# Refining a minibinder against a BadM/Rrf2 family regulator

The starting design is a 63-residue helical minibinder that meets its target, a BadM/Rrf2 family transcriptional regulator from Bacillales, through two helices and the loop between them. All structures and binding outcomes here are computed, and none has been measured.

Target sequence: MNNSLSIEYALHSVVNLALFPPELPVTVRQLAGFMGLAPSYLSKVFNQLAKAGIVKTSVGSKGGIRLLKSPDEISFYDIFIALNGRSHMFQCSNIRAFAMGYEPAPGMCEVHQAMWEAEEQMFESMKRTKISTITKSVYDKLQPGELEERTAKLRQFMAGV

Starting binder: SNYSKEELKEIADEVYDVIETVDLSKAPDELSDEYYDLAEDVEENGEFDREAFDSIAERLAAL

A model of the two together, with the target as the first chain:
């Protein structure tokens, strides 16, 4: 499974949950069907989110997915870390020293430092972007009745499961 | 090619029922990973190991 694909589907899934009425008990299988994703794939995503304390999944006839934090409290970074951990995307091998024919020096090479600085800027942006940032933008663009229409479509899909 | 489309659908439904009845986030990581690997094989390859699934389900039920 590709981690970058996982983060995109995870973000869309959490945004969908945040847009639906919180009393609507949507299961992972139902949400996966609604989104056109494999149920086991999405379950794996939500398993990581649950381990990170972002969601809770309940089993049984009244089971479903619940956000454990307000959409204002869930950043894109929180979801990224839940799926990927705190590993850096770029790992220094000190290629500069090797390519120049001398022994590796302590610390980061210039390419590694530049990549970690770019990574940090991306992470700072993800920390500023909350799930509510997206849901507010969606609400601002909806025509009257559109959210109700989407909710009704989900309820019909749930009744078919 | 061991299974018809109808058989694969029934297998998938049985496999997916696990996520409706068991909170996999509370299972040991090794066990949940075994489940997800098995489910991925069904979804992507049409391959299903009944003995592995029964073992996984039995261990999940014992939690």

On the binder's first helix, D13, Y16, I19 and E20 face a patch including target R29 and P39. Loop residue S25 reaches target N47. On the second helix, D29 pairs with target K51, Y36 lies against target S43 and K44, and E43 meets target S40.

Each step makes substitutions in the best design so far and is compared with it.

## Step 1: Y36R

Problem: Binder Y36 hydrogen-bonds to target S43 and rests against S43 and K44. Would Y36R change predicted binding?

Solution: Yes, it becomes much weaker, with no reliable placement on the target. Arginine removes the ring and brings positive charge near target K44, both plausible costs.

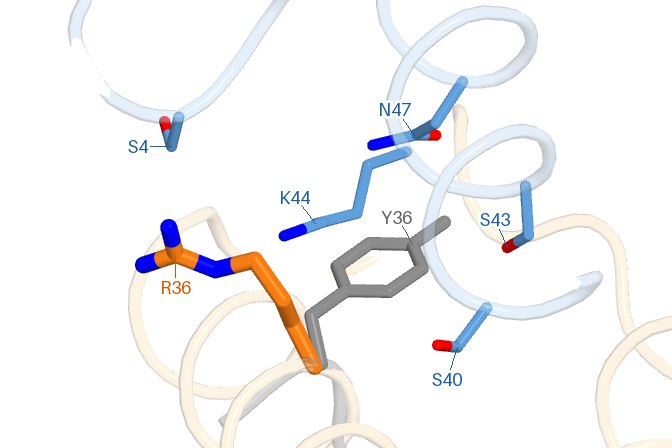
Y36R near target S43, K44 and N47, with the old side chain gray, the new one orange and target residues blue. Each close-up shows one of several predicted models, with close polar atoms joined by dashes; the text goes by what most predictions agree on, which may be fewer bonds.

## Step 2: Y36M

Problem: What is your verdict on Y36M, at the same contact with target S43 and K44: a predicted help, a hindrance, or neither?

Solution: A large hindrance, leaving the pose uncertain. Methionine is uncharged, so charge alone is unlikely to explain both results. A flexible chain may be a poor replacement for a flat ring.

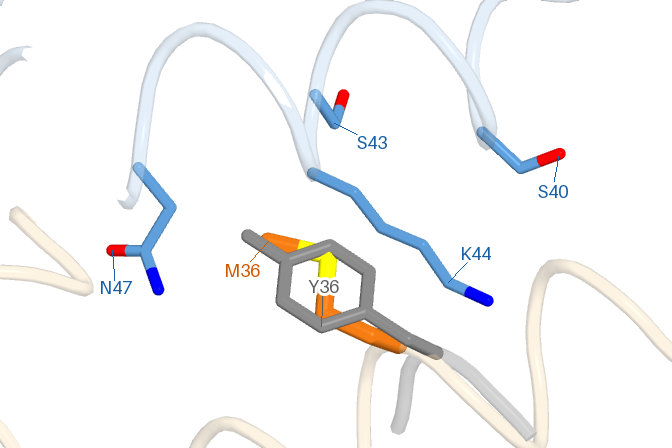
Y36M near target S43, K44 and N47.

## Step 3: E20W

Problem: Binder E20, in the first helix, forms a salt bridge with target R29 and a backbone hydrogen bond with G60. In what direction, if any, would E20W move predicted binding?

Solution: Sharply downward, and no dependable pose emerges. Tryptophan cannot keep the salt bridge and may be too bulky here.

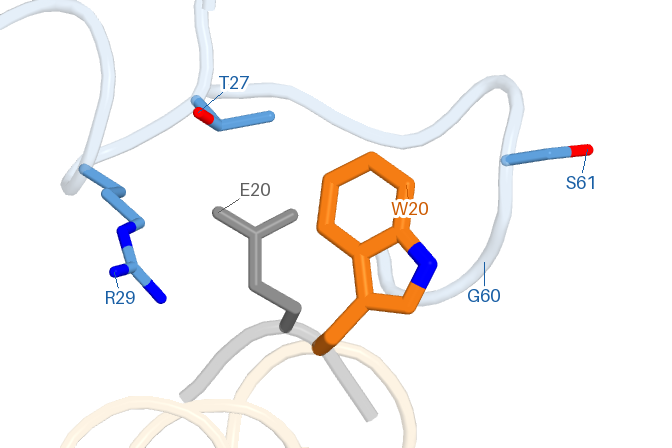
E20W near target T27, R29 and G60.

## Step 4: E43A

Problem: Binder E43 hydrogen-bonds to the side chain and backbone of target S40. Is predicted binding impaired by E43A?

Solution: Yes, impaired, and the placement becomes uncertain. Alanine's methyl group cannot accept hydrogen bonds, which probably accounts for the loss.

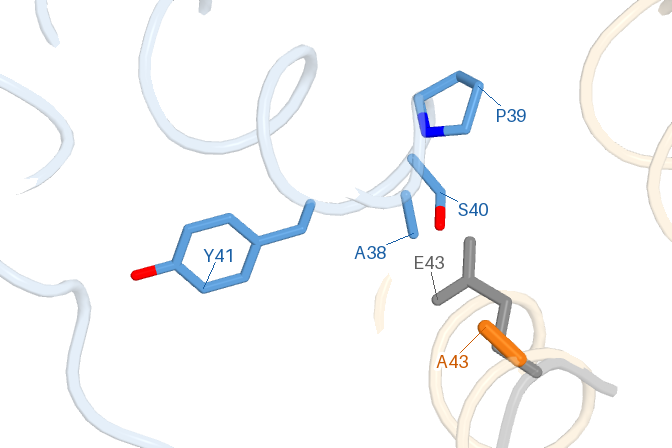
E43A near target A38, P39 and S40.

## Step 5: D23N

Problem: Binder loop residue D23 only grazes target T57 and V59. Is predicted binding preserved, improved, or reduced following D23N?

Solution: Greatly reduced, with no trustworthy pose. Such light contacts do not explain this, though aspartate's charge may help shape the loop or attract the target.

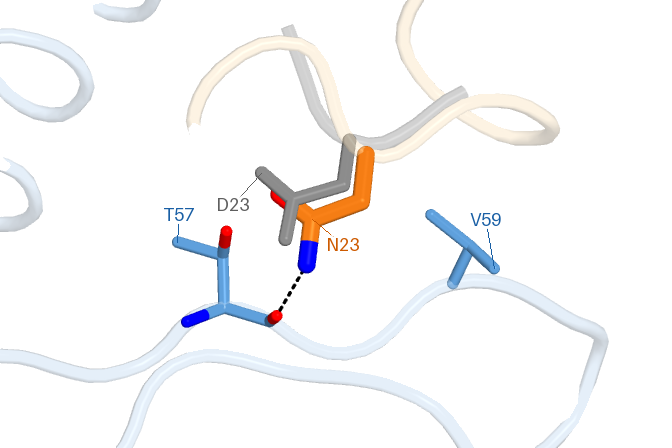
D23N near target T57 and V59.

## Step 6: S25T

Problem: Binder S25 hydrogen-bonds to target N47 through its backbone. Would S25T leave the binder attaching any differently in the prediction?

Solution: Yes, more strongly. T25 keeps the hydrogen bond and also nestles against N47, probably thanks to its extra methyl group. S25T is carried forward.

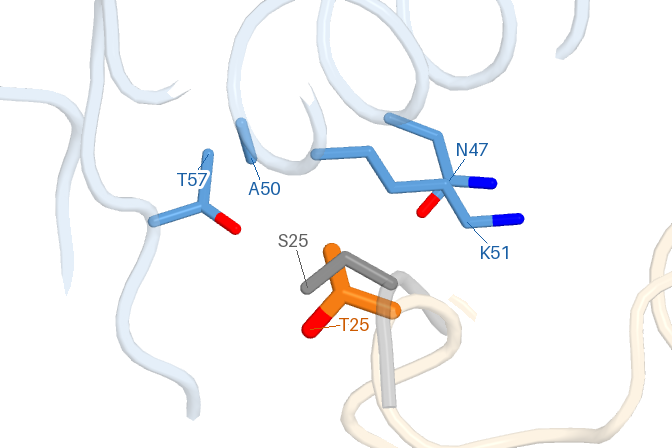
S25T near target N47, A50 and K51.

## Step 7: T25H+Y36W

Problem: Binder T25 touches target N47, and Y36 touches target S43 and K44. Is T25H+Y36W a predicted help, a hindrance, or neither?

Solution: A major hindrance, without a credible pose. Both side chains grow and might crowd the interface, but this step cannot separate their effects.

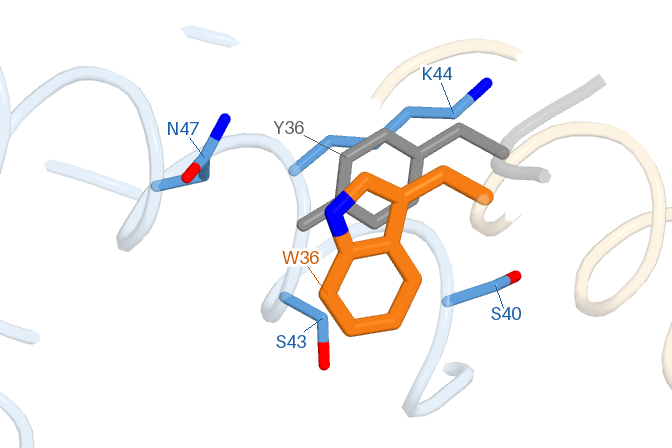
The Y36W substitution near target S43, K44 and N47.

## Step 8: Y36F

Problem: The hydroxyl of binder Y36 lets it hydrogen-bond to target S43. Which way, if at all, would Y36F move predicted binding?

Solution: Downward. F36 lies against target S43, K44 and N47, but the hydrogen bonds are gone, which may be the cost. Elsewhere, binder E43 regains bonds to target S40, while binder I19 and T25 lose packing.

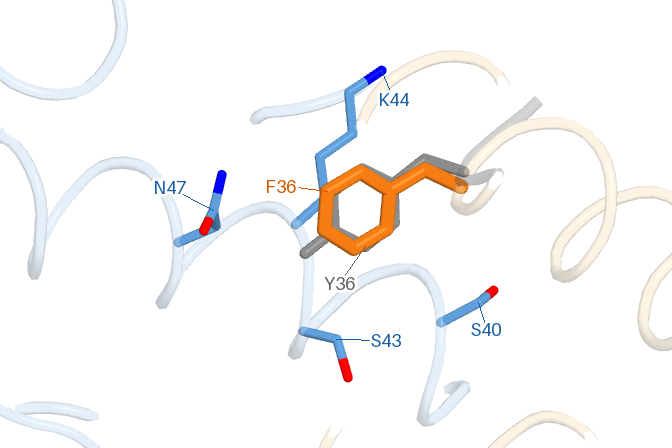
Y36F near target S43, K44 and N47.

## Step 9: L24G+E43F

Problem: Binder loop residue L24 brushes target S43 and N47, and E43 now rests against target A38. Does L24G+E43F impair predicted binding?

Solution: Yes, severely, and the binder finds no convincing position. Glycine may loosen the loop, and phenylalanine cannot hydrogen-bond to target S40. Either or both could be responsible.

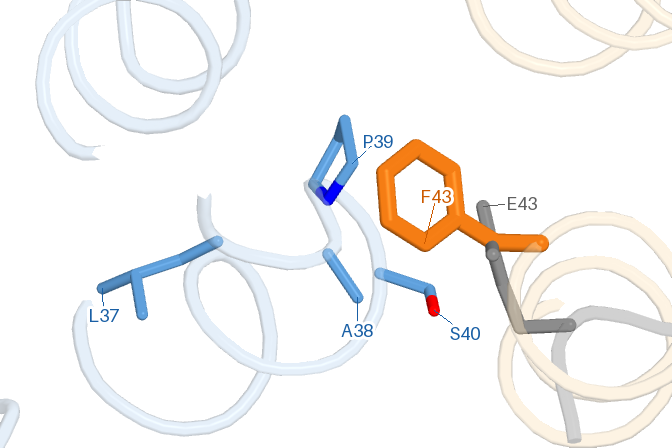
The E43F substitution near target A38, P39 and S40.

## Step 10: Y36W

Problem: Binder Y36 still bonds to target S43 and leans on K44. Following Y36W alone, is predicted binding preserved, improved, or reduced?

Solution: Heavily reduced, again with an uncertain pose. Tryptophan does damage without T25H, perhaps because its double ring fits poorly.

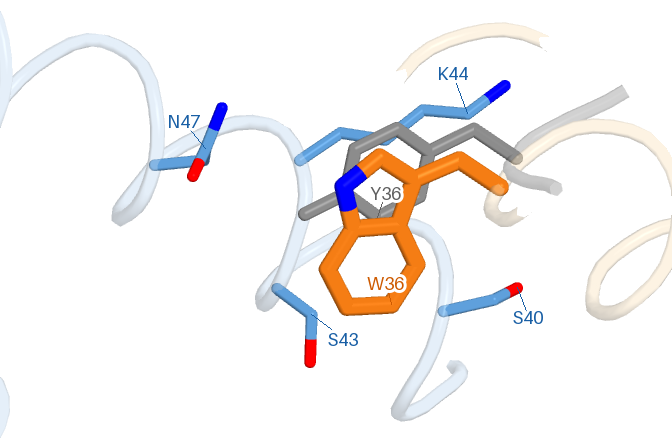
Y36W near target S43, K44 and N47.

## Step 11: A39H

Problem: Binder A39, in the second helix, makes only glancing contact with target S40. Would A39H alter predicted binding?

Solution: Yes, it becomes weaker. H39 presses against S40, and binder Y16 and E43 gain hydrogen bonds, but I19 and T25 lose packing. The larger side chain may shift the binder, trading existing contacts for new ones.

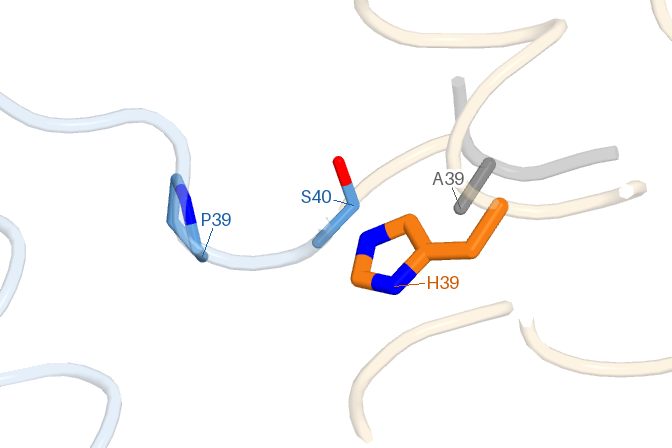
A39H near target P39 and S40.

## Step 12: Y35L

Problem: Binder Y35, in the second helix, has no lasting contact with the target. How would you judge Y35L for predicted binding: help, hindrance, or neither?

Solution: A help, although L35 makes no lasting contact either. Binder Y16 gains a hydrogen bond to the backbone of target S40, T25 reaches target A50, and E43 meets target P39. Binder I19 loses packing, and E20 loses its bond to target G60. The benefit seems indirect, perhaps from how the helices settle. Y35L is carried forward.

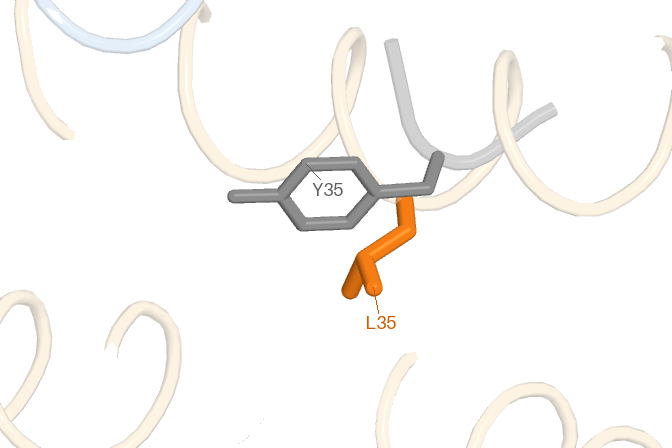
Y35L, with no target residue close enough to be drawn.

## Step 13: Y36W

Problem: Binder Y36 now lies against target S43, K44 and N47 without hydrogen bonds. In what direction, if any, would Y36W move predicted binding here?

Solution: Far downward. W36 touches the same three residues, so the contacts do not explain the drop. Excess bulk remains a plausible cause.

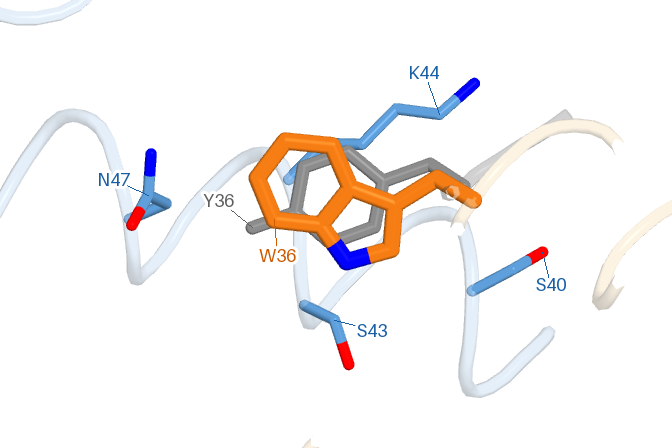
Y36W in the L35 binder, near target S43, K44 and N47.

## Step 14: Y36F+E44D

Problem: Binder Y36 rests on target S43, K44 and N47, while nearby E44 skims target A38. Is predicted binding impaired by Y36F+E44D?

Solution: Not at all; it is enhanced. F36 keeps those contacts, and D44 has no steady partner. Binder E20 gains packing against target T27 and V28 and a bond to the V28 backbone, while T25 loses its bond to target N47.

Unlike in step 8, tyrosine has no hydrogen bond to give up, so its hydroxyl may be dispensable. Neither substitution can be credited alone, and both are carried forward.

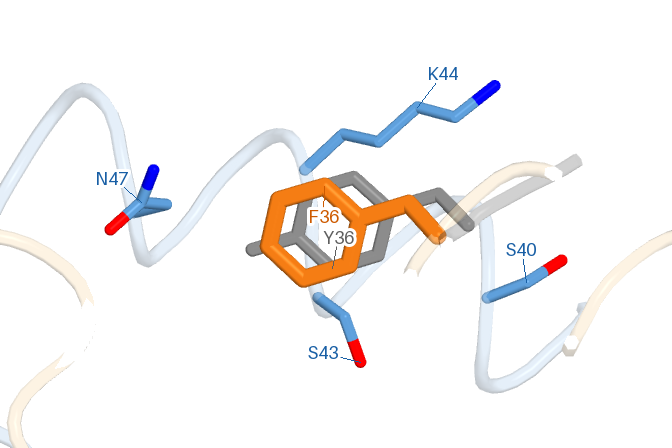
The Y36F substitution near target S43, K44 and N47.

## Step 15: D13S

Problem: Binder D13, in the first helix, forms a salt bridge with target R29. Is predicted binding preserved, improved, or reduced after D13S?

Solution: Strongly reduced. Neutral S13 hardly reaches R29. Binder E20 takes up a salt bridge with that arginine but leaves target T27 and V28. This suggests that an acid at 13 secures R29 and frees E20 for other contacts.

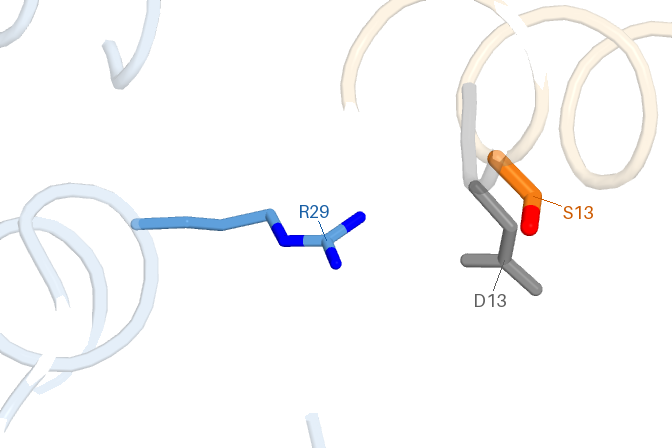
D13S near target R29.

## Step 16: S1N+A57K

Problem: Neither binder S1, at the chain's start, nor A57, in the third helix, steadily touches the target. Would S1N+A57K make any difference to predicted binding?

Solution: Yes, it weakens. Both positions stay out of contact. Binder A27 gains a backbone bond to target K51, while E20 loses its hold on target T27 and V28. How these distant substitutions cause that is unclear.

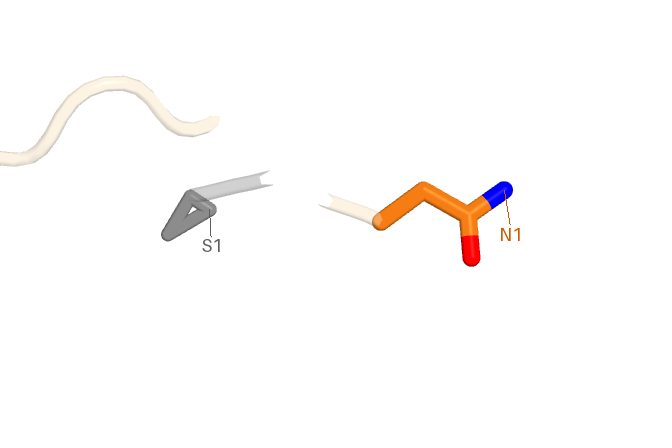
S1N, with the old binder laid onto the new pose and no target residue close enough to be drawn.

## Step 17: D29W

Problem: Binder D29 forms a salt bridge with target K51. Is D29W a predicted help, a hindrance, or neither?

Solution: A hindrance. W29 spreads across target N47, Q48 and K51, and the binder's loop gains polar contacts with target K56, T57 and S58. These apparently cannot make up for the lost salt bridge and binder E20's reduced contact with target V28 and R29.

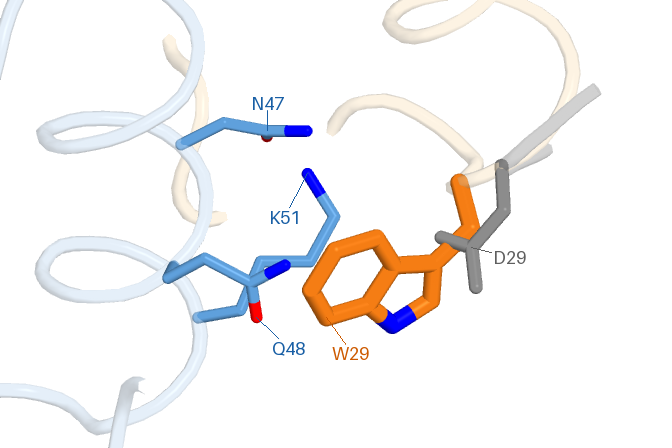
D29W near target N47, Q48 and K51.

## Step 18: D23S

Problem: Binder D23 now lightly touches target S58. Where, if anywhere, would D23S move predicted binding?

Solution: Steeply downward. S23 has no steady contact, and binder E20 loses its bonds to the backbone of target V28 and R29. As with D23N, removing the charge is costly, which suggests an indirect role for aspartate.

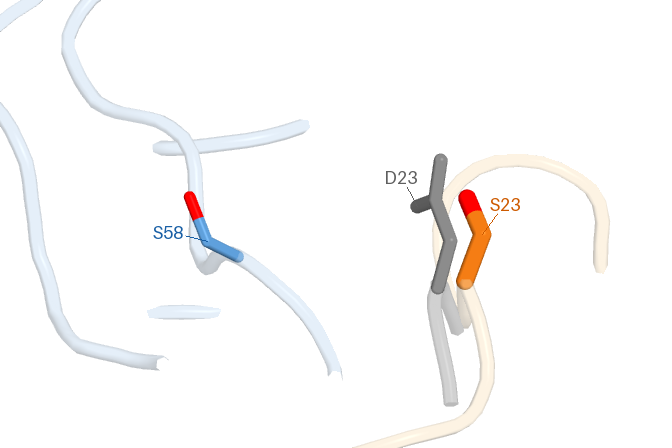
D23S near target S58.

## The resulting design

The best design overall comes from step 14 and carries S25T+Y35L+Y36F+E44D. It has a confidently modelled interface and is predicted to bind far better than the start.

Final binder: SNYSKEELKEIADEVYDVIETVDLTKAPDELSDELFDLAEDVEDNGEFDREAFDSIAERLAAL

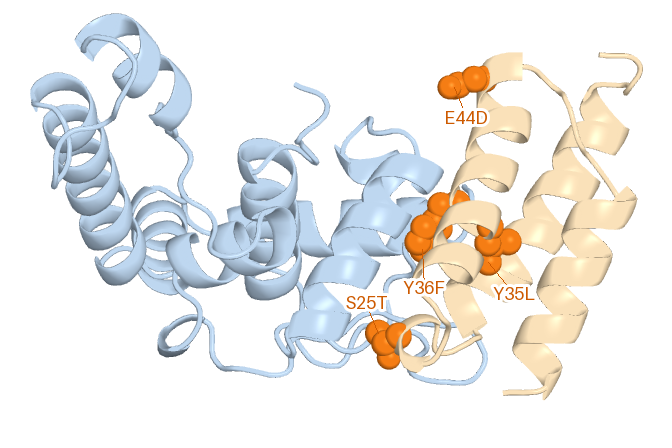
The final complex, with the target pale blue, the binder pale orange and side chains that differ from the start as orange spheres.

## What this target wants

The predictions favor acidic binder residues facing the target's positive charges: D13 at R29 and D29 at K51. Binder D37 and E40 likewise pair with target K44, though neither was varied. They also favor glutamate at binder position 20, bonding to the backbone of target V28 and R29, and at 43, bonding to target S40.

Packing comes from binder Y16 against target R29 and P39, a compact threonine at 25 against target A50 and K51, and a single aromatic ring at 36 against target S43, K44 and N47. Phenylalanine is favored at 36 only in the design that also has L35 and D44. Binder L35 and D23 appear to help indirectly.

The predictions argue against removing the acids at binder positions 13, 20, 23, 29 and 43, against arginine, methionine or tryptophan at 36, and against histidine at 39. Added bulk can make new contacts here and still lower predicted binding.